The target is the phage recombination protein Bet.

Target sequence: MTQQEITKRDEKRALQVALKNQYEPVVPLAKGMISNAENEKQTLSLIATLHKSVLGLTKTGEMRPIGDLRVFMAIANQYGLNPFKKEIYATYIWDSNRRGEELMPIVSIHGLRKLARKGGVYTHTGAAEVKKDGDKLLSVTVPVFGRWDNTSTPIEVTRYTAYYDEFVRTNREGQPMSNWRTMPIVMLTKCAEANALRAGFDIAGIYVEEELTANANNGEESDDE

Starting binder: MIKLSKKELKKLRDKLIKLGADVSVTSDEGVEVYSFEENGHDFILVEYDDDDDDEFFLFELKD

Every structure and every effect on binding that I describe comes from computational prediction, and none has been measured.

## Design 1

We begin with M1G, in the loop at the binder's N-terminus. The starting design has no reliable placement on the target, so I can assign Met1 no partners. As far as predicted binding goes, M1G is about neutral. Gly1 makes no consistent contact, and the starting design remains the parent, the best so far on which we build.

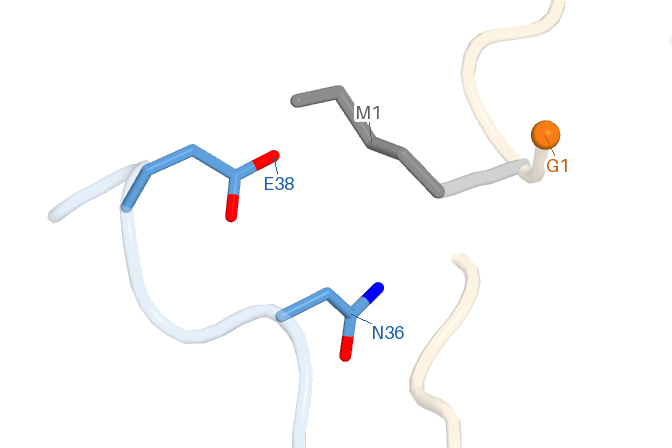
M1G near target Asn36 and Glu38, with the old side chain gray, the new one orange and target residues blue. Each close-up shows one of several predicted models, with close polar atoms joined by dashes; some don't hold up in repeat predictions, and the text doesn't count them.

## Design 2

Next come T26M, in the binder's first strand, and L61F, in a loop near its C-terminus. Again, the old residues have no dependable contacts. Predicted binding strength for this variant seems far higher than for the parent.

Met26 lies against target Ser53 and Phe84, and Phe61 against target Met33, Asn82 and Phe84. Both plausibly help cover an exposed hydrophobic patch around Phe84, though I can't divide the credit. This becomes the parent.

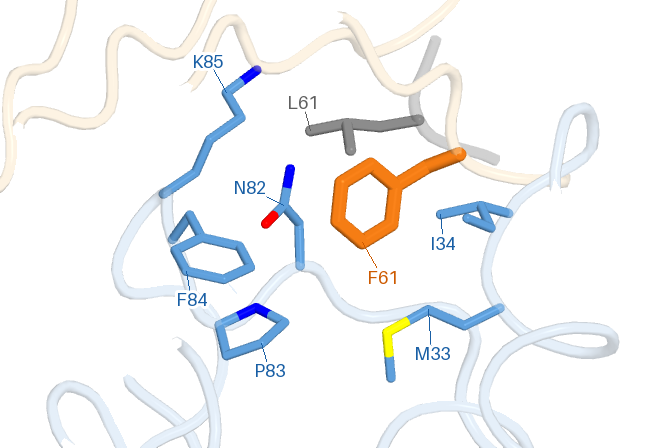
L61F beside target Met33, Ile34, Asn82, Pro83, Phe84 and Lys85.

## Design 3

V33M changes a second-strand valine that rests on target Phe84. Compared with the parent, it produces looser predicted binding. The methionine still touches Phe84 and also reaches target Thr49, but binder Met26 loses target Ser53. The longer side chain may disturb neighboring packing, and we keep valine.

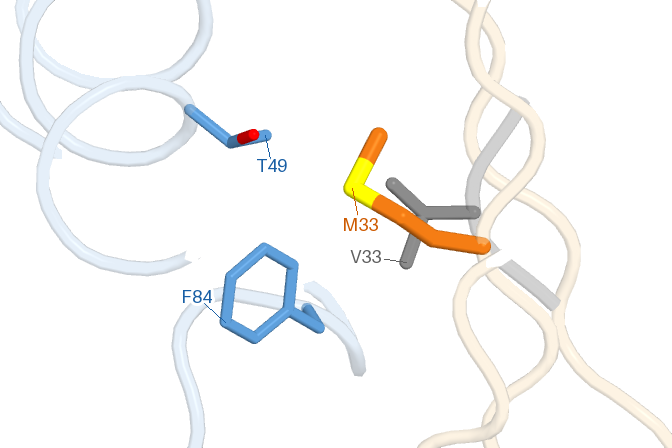
V33M with target Thr49 and Phe84.

## Design 4

Now consider F59L, in the fourth strand, where Phe59 nestles against target Ile34, Gln42 and Leu46. Here predicted binding worsens sharply, and the binder can no longer be placed with confidence. Leucine is hydrophobic too, so I infer that this site needs the size or flat shape of the ring. Phe59 stays.

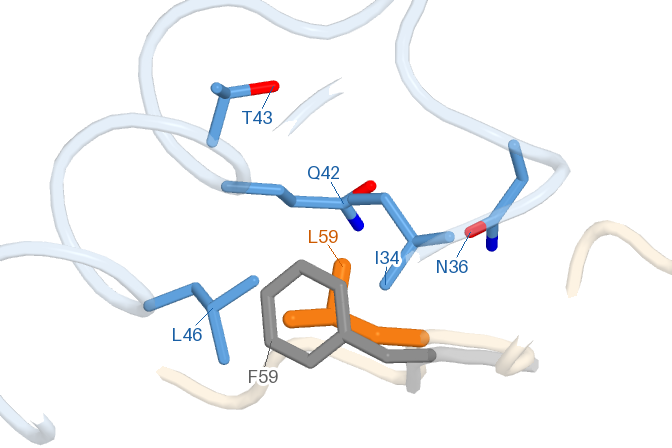
F59L among target Ile34, Asn36, Gln42, Thr43 and Leu46.

## Design 5

On the same strand, F57S replaces a ring lying across Lys41, Gln42 and Ser45 of a target helix. If I had to sum up the prediction in a word, it'd be worse.

Of those three, serine touches only Gln42. Elsewhere, binder Ser24 gains a hydrogen bond to the target's Phe84 backbone, while binder Ser35 trades its bond there for one to Asn82 and leans on Phe84. Binder Asp52 loses a salt bridge to target Lys8. Serine probably covers too little of the helix, and the parent stands.

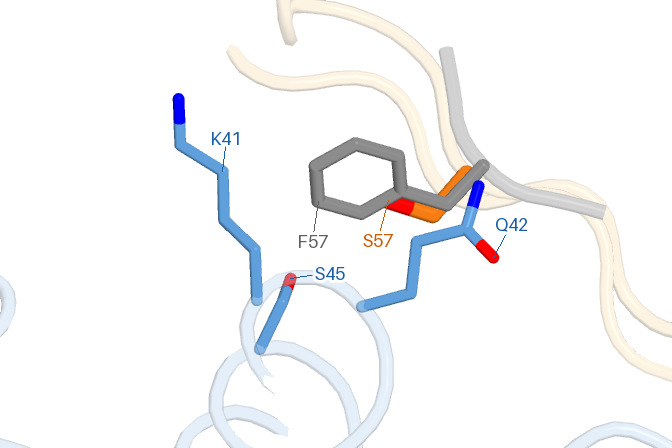
F57S against target Lys41, Gln42 and Ser45.

## Design 6

This design pairs F57Y with L58Q. Phe57 covers that same helix, and the backbone of Leu58 hydrogen-bonds to target Asn36. For predicted binding, the pair is strongly detrimental, leaving no trustworthy pose. Glutamine could make the same backbone bond, so the contacts don't explain the loss, and I can't assign it to either mutation. Neither is kept.

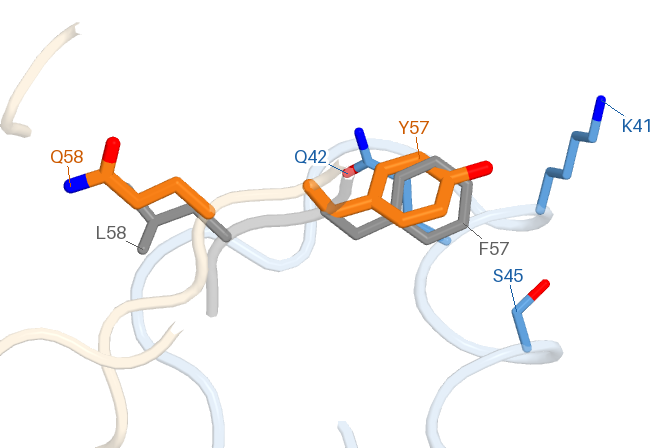
F57Y and L58Q, with target Lys41, Gln42 and Ser45.

## Design 7

Here we make E55Y, E60M and F61H. Glu55 forms a salt bridge with target Lys41. Glu60 hydrogen-bonds through its backbone to target Ser35 and Asn36, and through its side chain to Ser35. Phe61 sits on target Met33, Asn82 and Phe84.

Modelled binding strength seems far lower than the parent's, with no convincing placement. Losing a charge pair, a polar side chain or a hydrophobic ring could each contribute. We discard all three mutations.

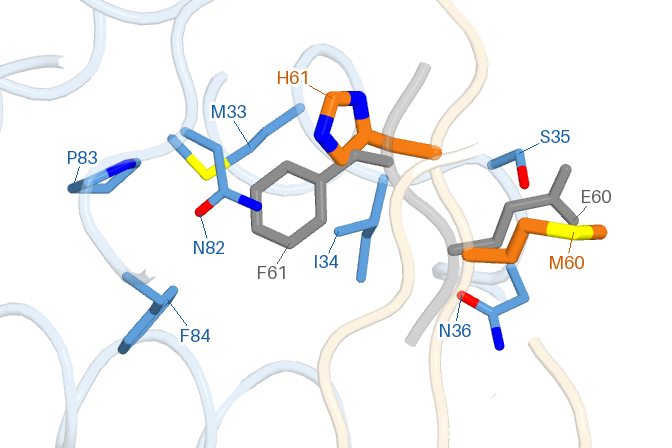
F61H and E60M laid onto the parent's pose, with target Met33 to Asn36 and Asn82 to Phe84.

## Design 8

Now S35R accompanies F57Y. Binder Ser35, in the second strand, hydrogen-bonds to the backbone of target Phe84 and touches Lys85, while Phe57 lies on target Lys41, Gln42 and Ser45. Against the parent, the pair produces much looser predicted binding and an uncertain pose. A long, positive arginine beside Lys85 is a plausible cause, but this design doesn't isolate it. The parent is unchanged.

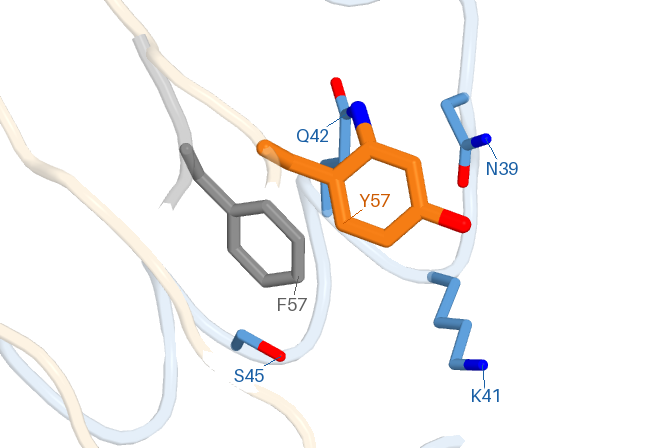
F57Y near target Asn39, Lys41, Gln42 and Ser45.

## Design 9

We turn to D28V, V33M and S35H. Asp28, in the first strand, touches and hydrogen-bonds to target Ser53. Binder Val33 and Ser35 contact target Phe84, with Ser35 also against Lys85.

Computed binding worsens greatly, and no dependable complex emerges. V33M was unfavorable alone. Beyond that, valine can't make aspartate's hydrogen bond, and histidine may crowd the target loop. None of these carries forward.

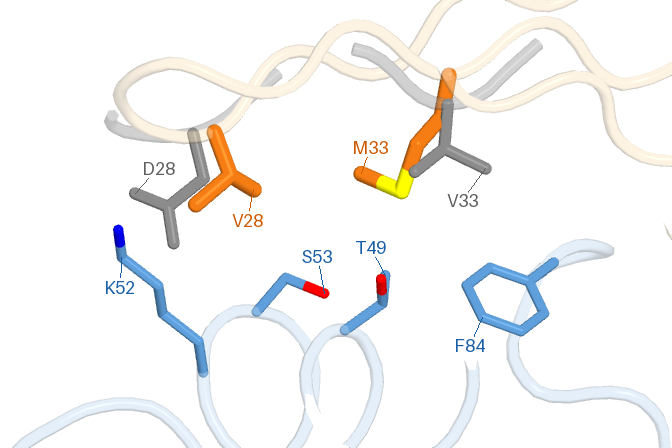
V33M and D28V, with target Thr49, Lys52, Ser53 and Phe84.

## Design 10

F57M, L58M and E60D all fall in the fourth strand. Phe57 covers target Lys41, Gln42 and Ser45, while Leu58 and Glu60 hydrogen-bond to the loop holding target Ser35 and Asn36. In a word, the prediction is worse.

Met57 keeps the same partners, and the Met58 backbone bonds to target Gln42 as well as Asn36. Asp60 retains backbone bonds to the loop, but its side chain now just rests on Ser35. That lost hydrogen bond or the missing ring might matter, though neither is tested alone here. We stay with the parent.

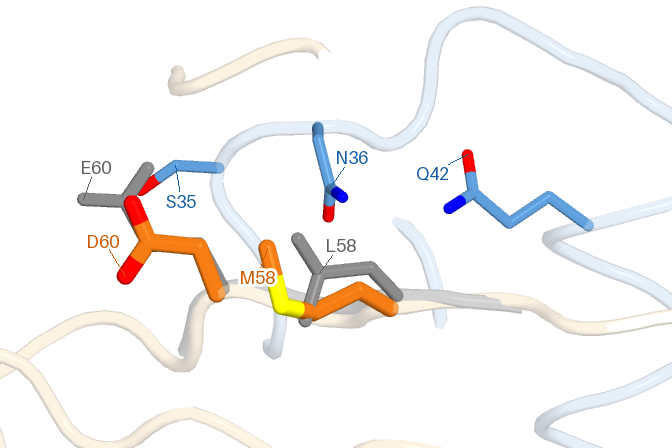
E60D and L58M, with target Ser35, Asn36 and Gln42.

## Design 11

D42Q is in the third strand. Binder Asp42 forms salt bridges with target Lys85 and Lys114, but also sits close to the like charge of Glu87. Where predicted binding is concerned, D42Q is beneficial.

The glutamine only grazes Lys85. Binder Ser24 now meets Lys85, and binder Ser35 switches its hydrogen bond from Phe84 to Asn82. Binder Met26 and Phe57 lose target Ser53 and Lys41, respectively. Relieving repulsion from Glu87 may outweigh the salt bridges, which are often worth little when exposed to water. This is our new parent.

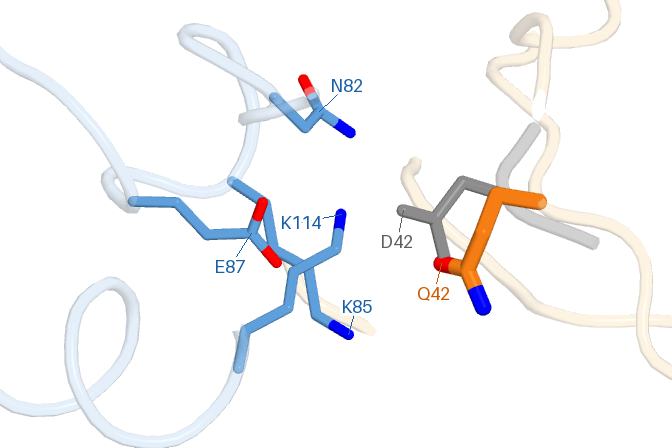
D42Q with target Asn82, Lys85, Glu87 and Lys114.

## Design 12

V31A shortens a second-strand side chain that leans on target Thr49. Expected binding strength is far below the parent's, and the pose becomes unreliable. Valine may be needed to fill the space against the helix, or to support the binder's sheet, since it favors strands more than alanine does. We retain Val31.

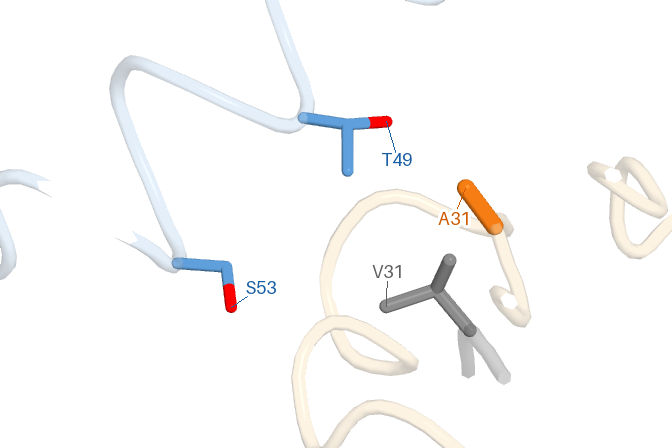
V31A beside target Thr49 and Ser53.

## Design 13

Now we take S35R alone. In this parent, binder Ser35 hydrogen-bonds to target Asn82 and touches Lys85. By comparison, the variant gives much looser predicted binding, without a credible pose. So arginine is sufficient to do the damage here. Since the histidine variant also fared badly, I suspect limited room, perhaps compounded by charge repulsion from Lys85. Serine stays.

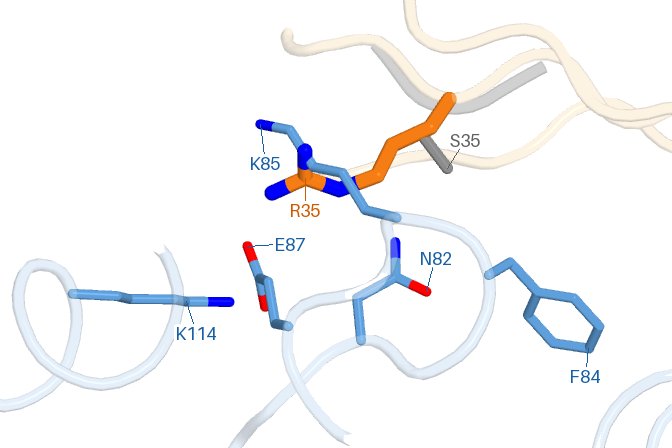
S35R laid onto the parent's pose, with target Asn82, Phe84, Lys85, Glu87 and Lys114.

## Design 14

This time M1G joins S35R. Met1 just brushes target Glu38, and binder Ser35 contacts target Asn82 and Lys85. Predicted binding worsens severely, again with no settled placement. S35R alone does as much, so M1G evidently offers no rescue. Both are dropped.

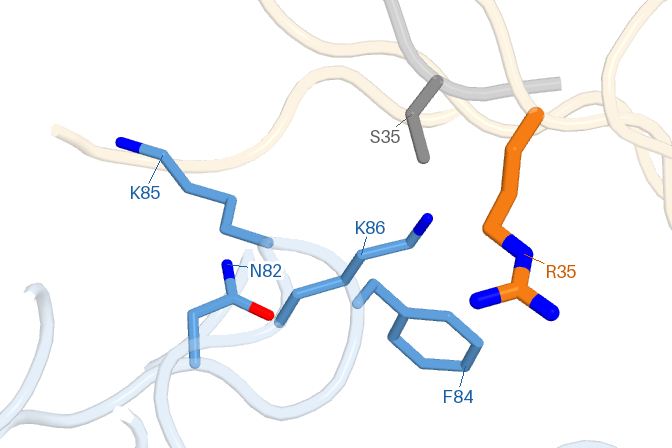
S35R near target Asn82, Phe84, Lys85 and Lys86.

## Design 15

Here we combine I2P, D53N and F57Y. Ile2 and Asp53 are in binder loops, the first without a stable partner and the second lightly touching target Lys12. Phe57 rests on target Gln42 and Ser45. My one-word summary of the prediction is better.

Neither Pro2 nor Asn53 makes a lasting contact, and Tyr57 keeps the same two partners, so the contacts don't explain the gain. Tyrosine is at least tolerated in this setting, which suggests that its companion mutations caused the earlier losses. All three are kept.

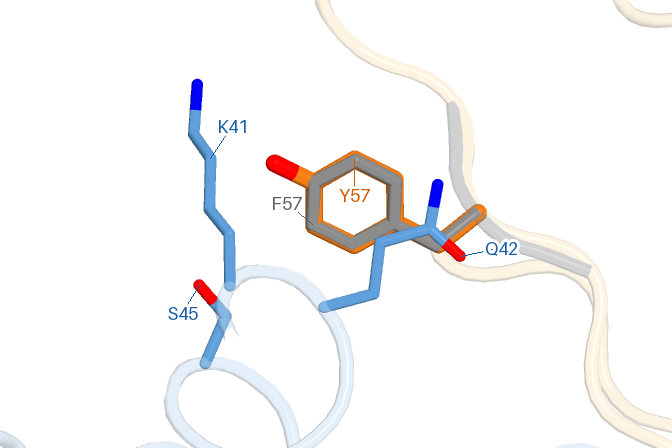
F57Y against target Lys41, Gln42 and Ser45.

## What the target asks of a binder

Design 15 is the best overall. It carries I2P, T26M, D42Q, D53N, F57Y and L61F, and it is predicted to bind far better than the start, with a confidently modelled interface.

Final binder: MPKLSKKELKKLRDKLIKLGADVSVMSDEGVEVYSFEENGHQFILVEYDDDDNDEFYLFEFKD

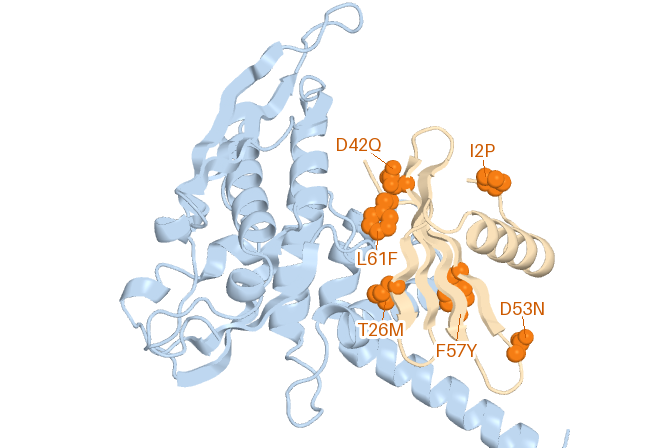
The whole final complex, with the target pale blue, the binder pale orange and side chains that differ from the start as orange spheres.

The predictions favor hydrophobic cover for target Phe84, supplied by binder Met26, Val33 and Ile44, with Phe61 nearby on target Met33, Asn82 and Pro83. Along the target helix, they favor phenylalanine at binder position 59 against Leu46, Gln42 and the adjacent loop's Ile34, an aromatic ring at 57, and valine at 31 against Thr49.

Polar contacts surround that packing. The backbones of binder Leu58, Glu60 and Lys62 hydrogen-bond along the target from Lys31 to Asn36. Binder Asp28 bonds to target Ser53, Tyr48 to Ser45 and Thr49, and Glu55 pairs with Lys41, though none of these is tested alone. Facing target Lys85, the predictions favor a small, polar serine at binder position 35 and neutral glutamine over aspartate at 42.

They argue against smaller side chains at binder positions 31, 57 and 59, a longer one at 33, and bulk at 35, especially arginine.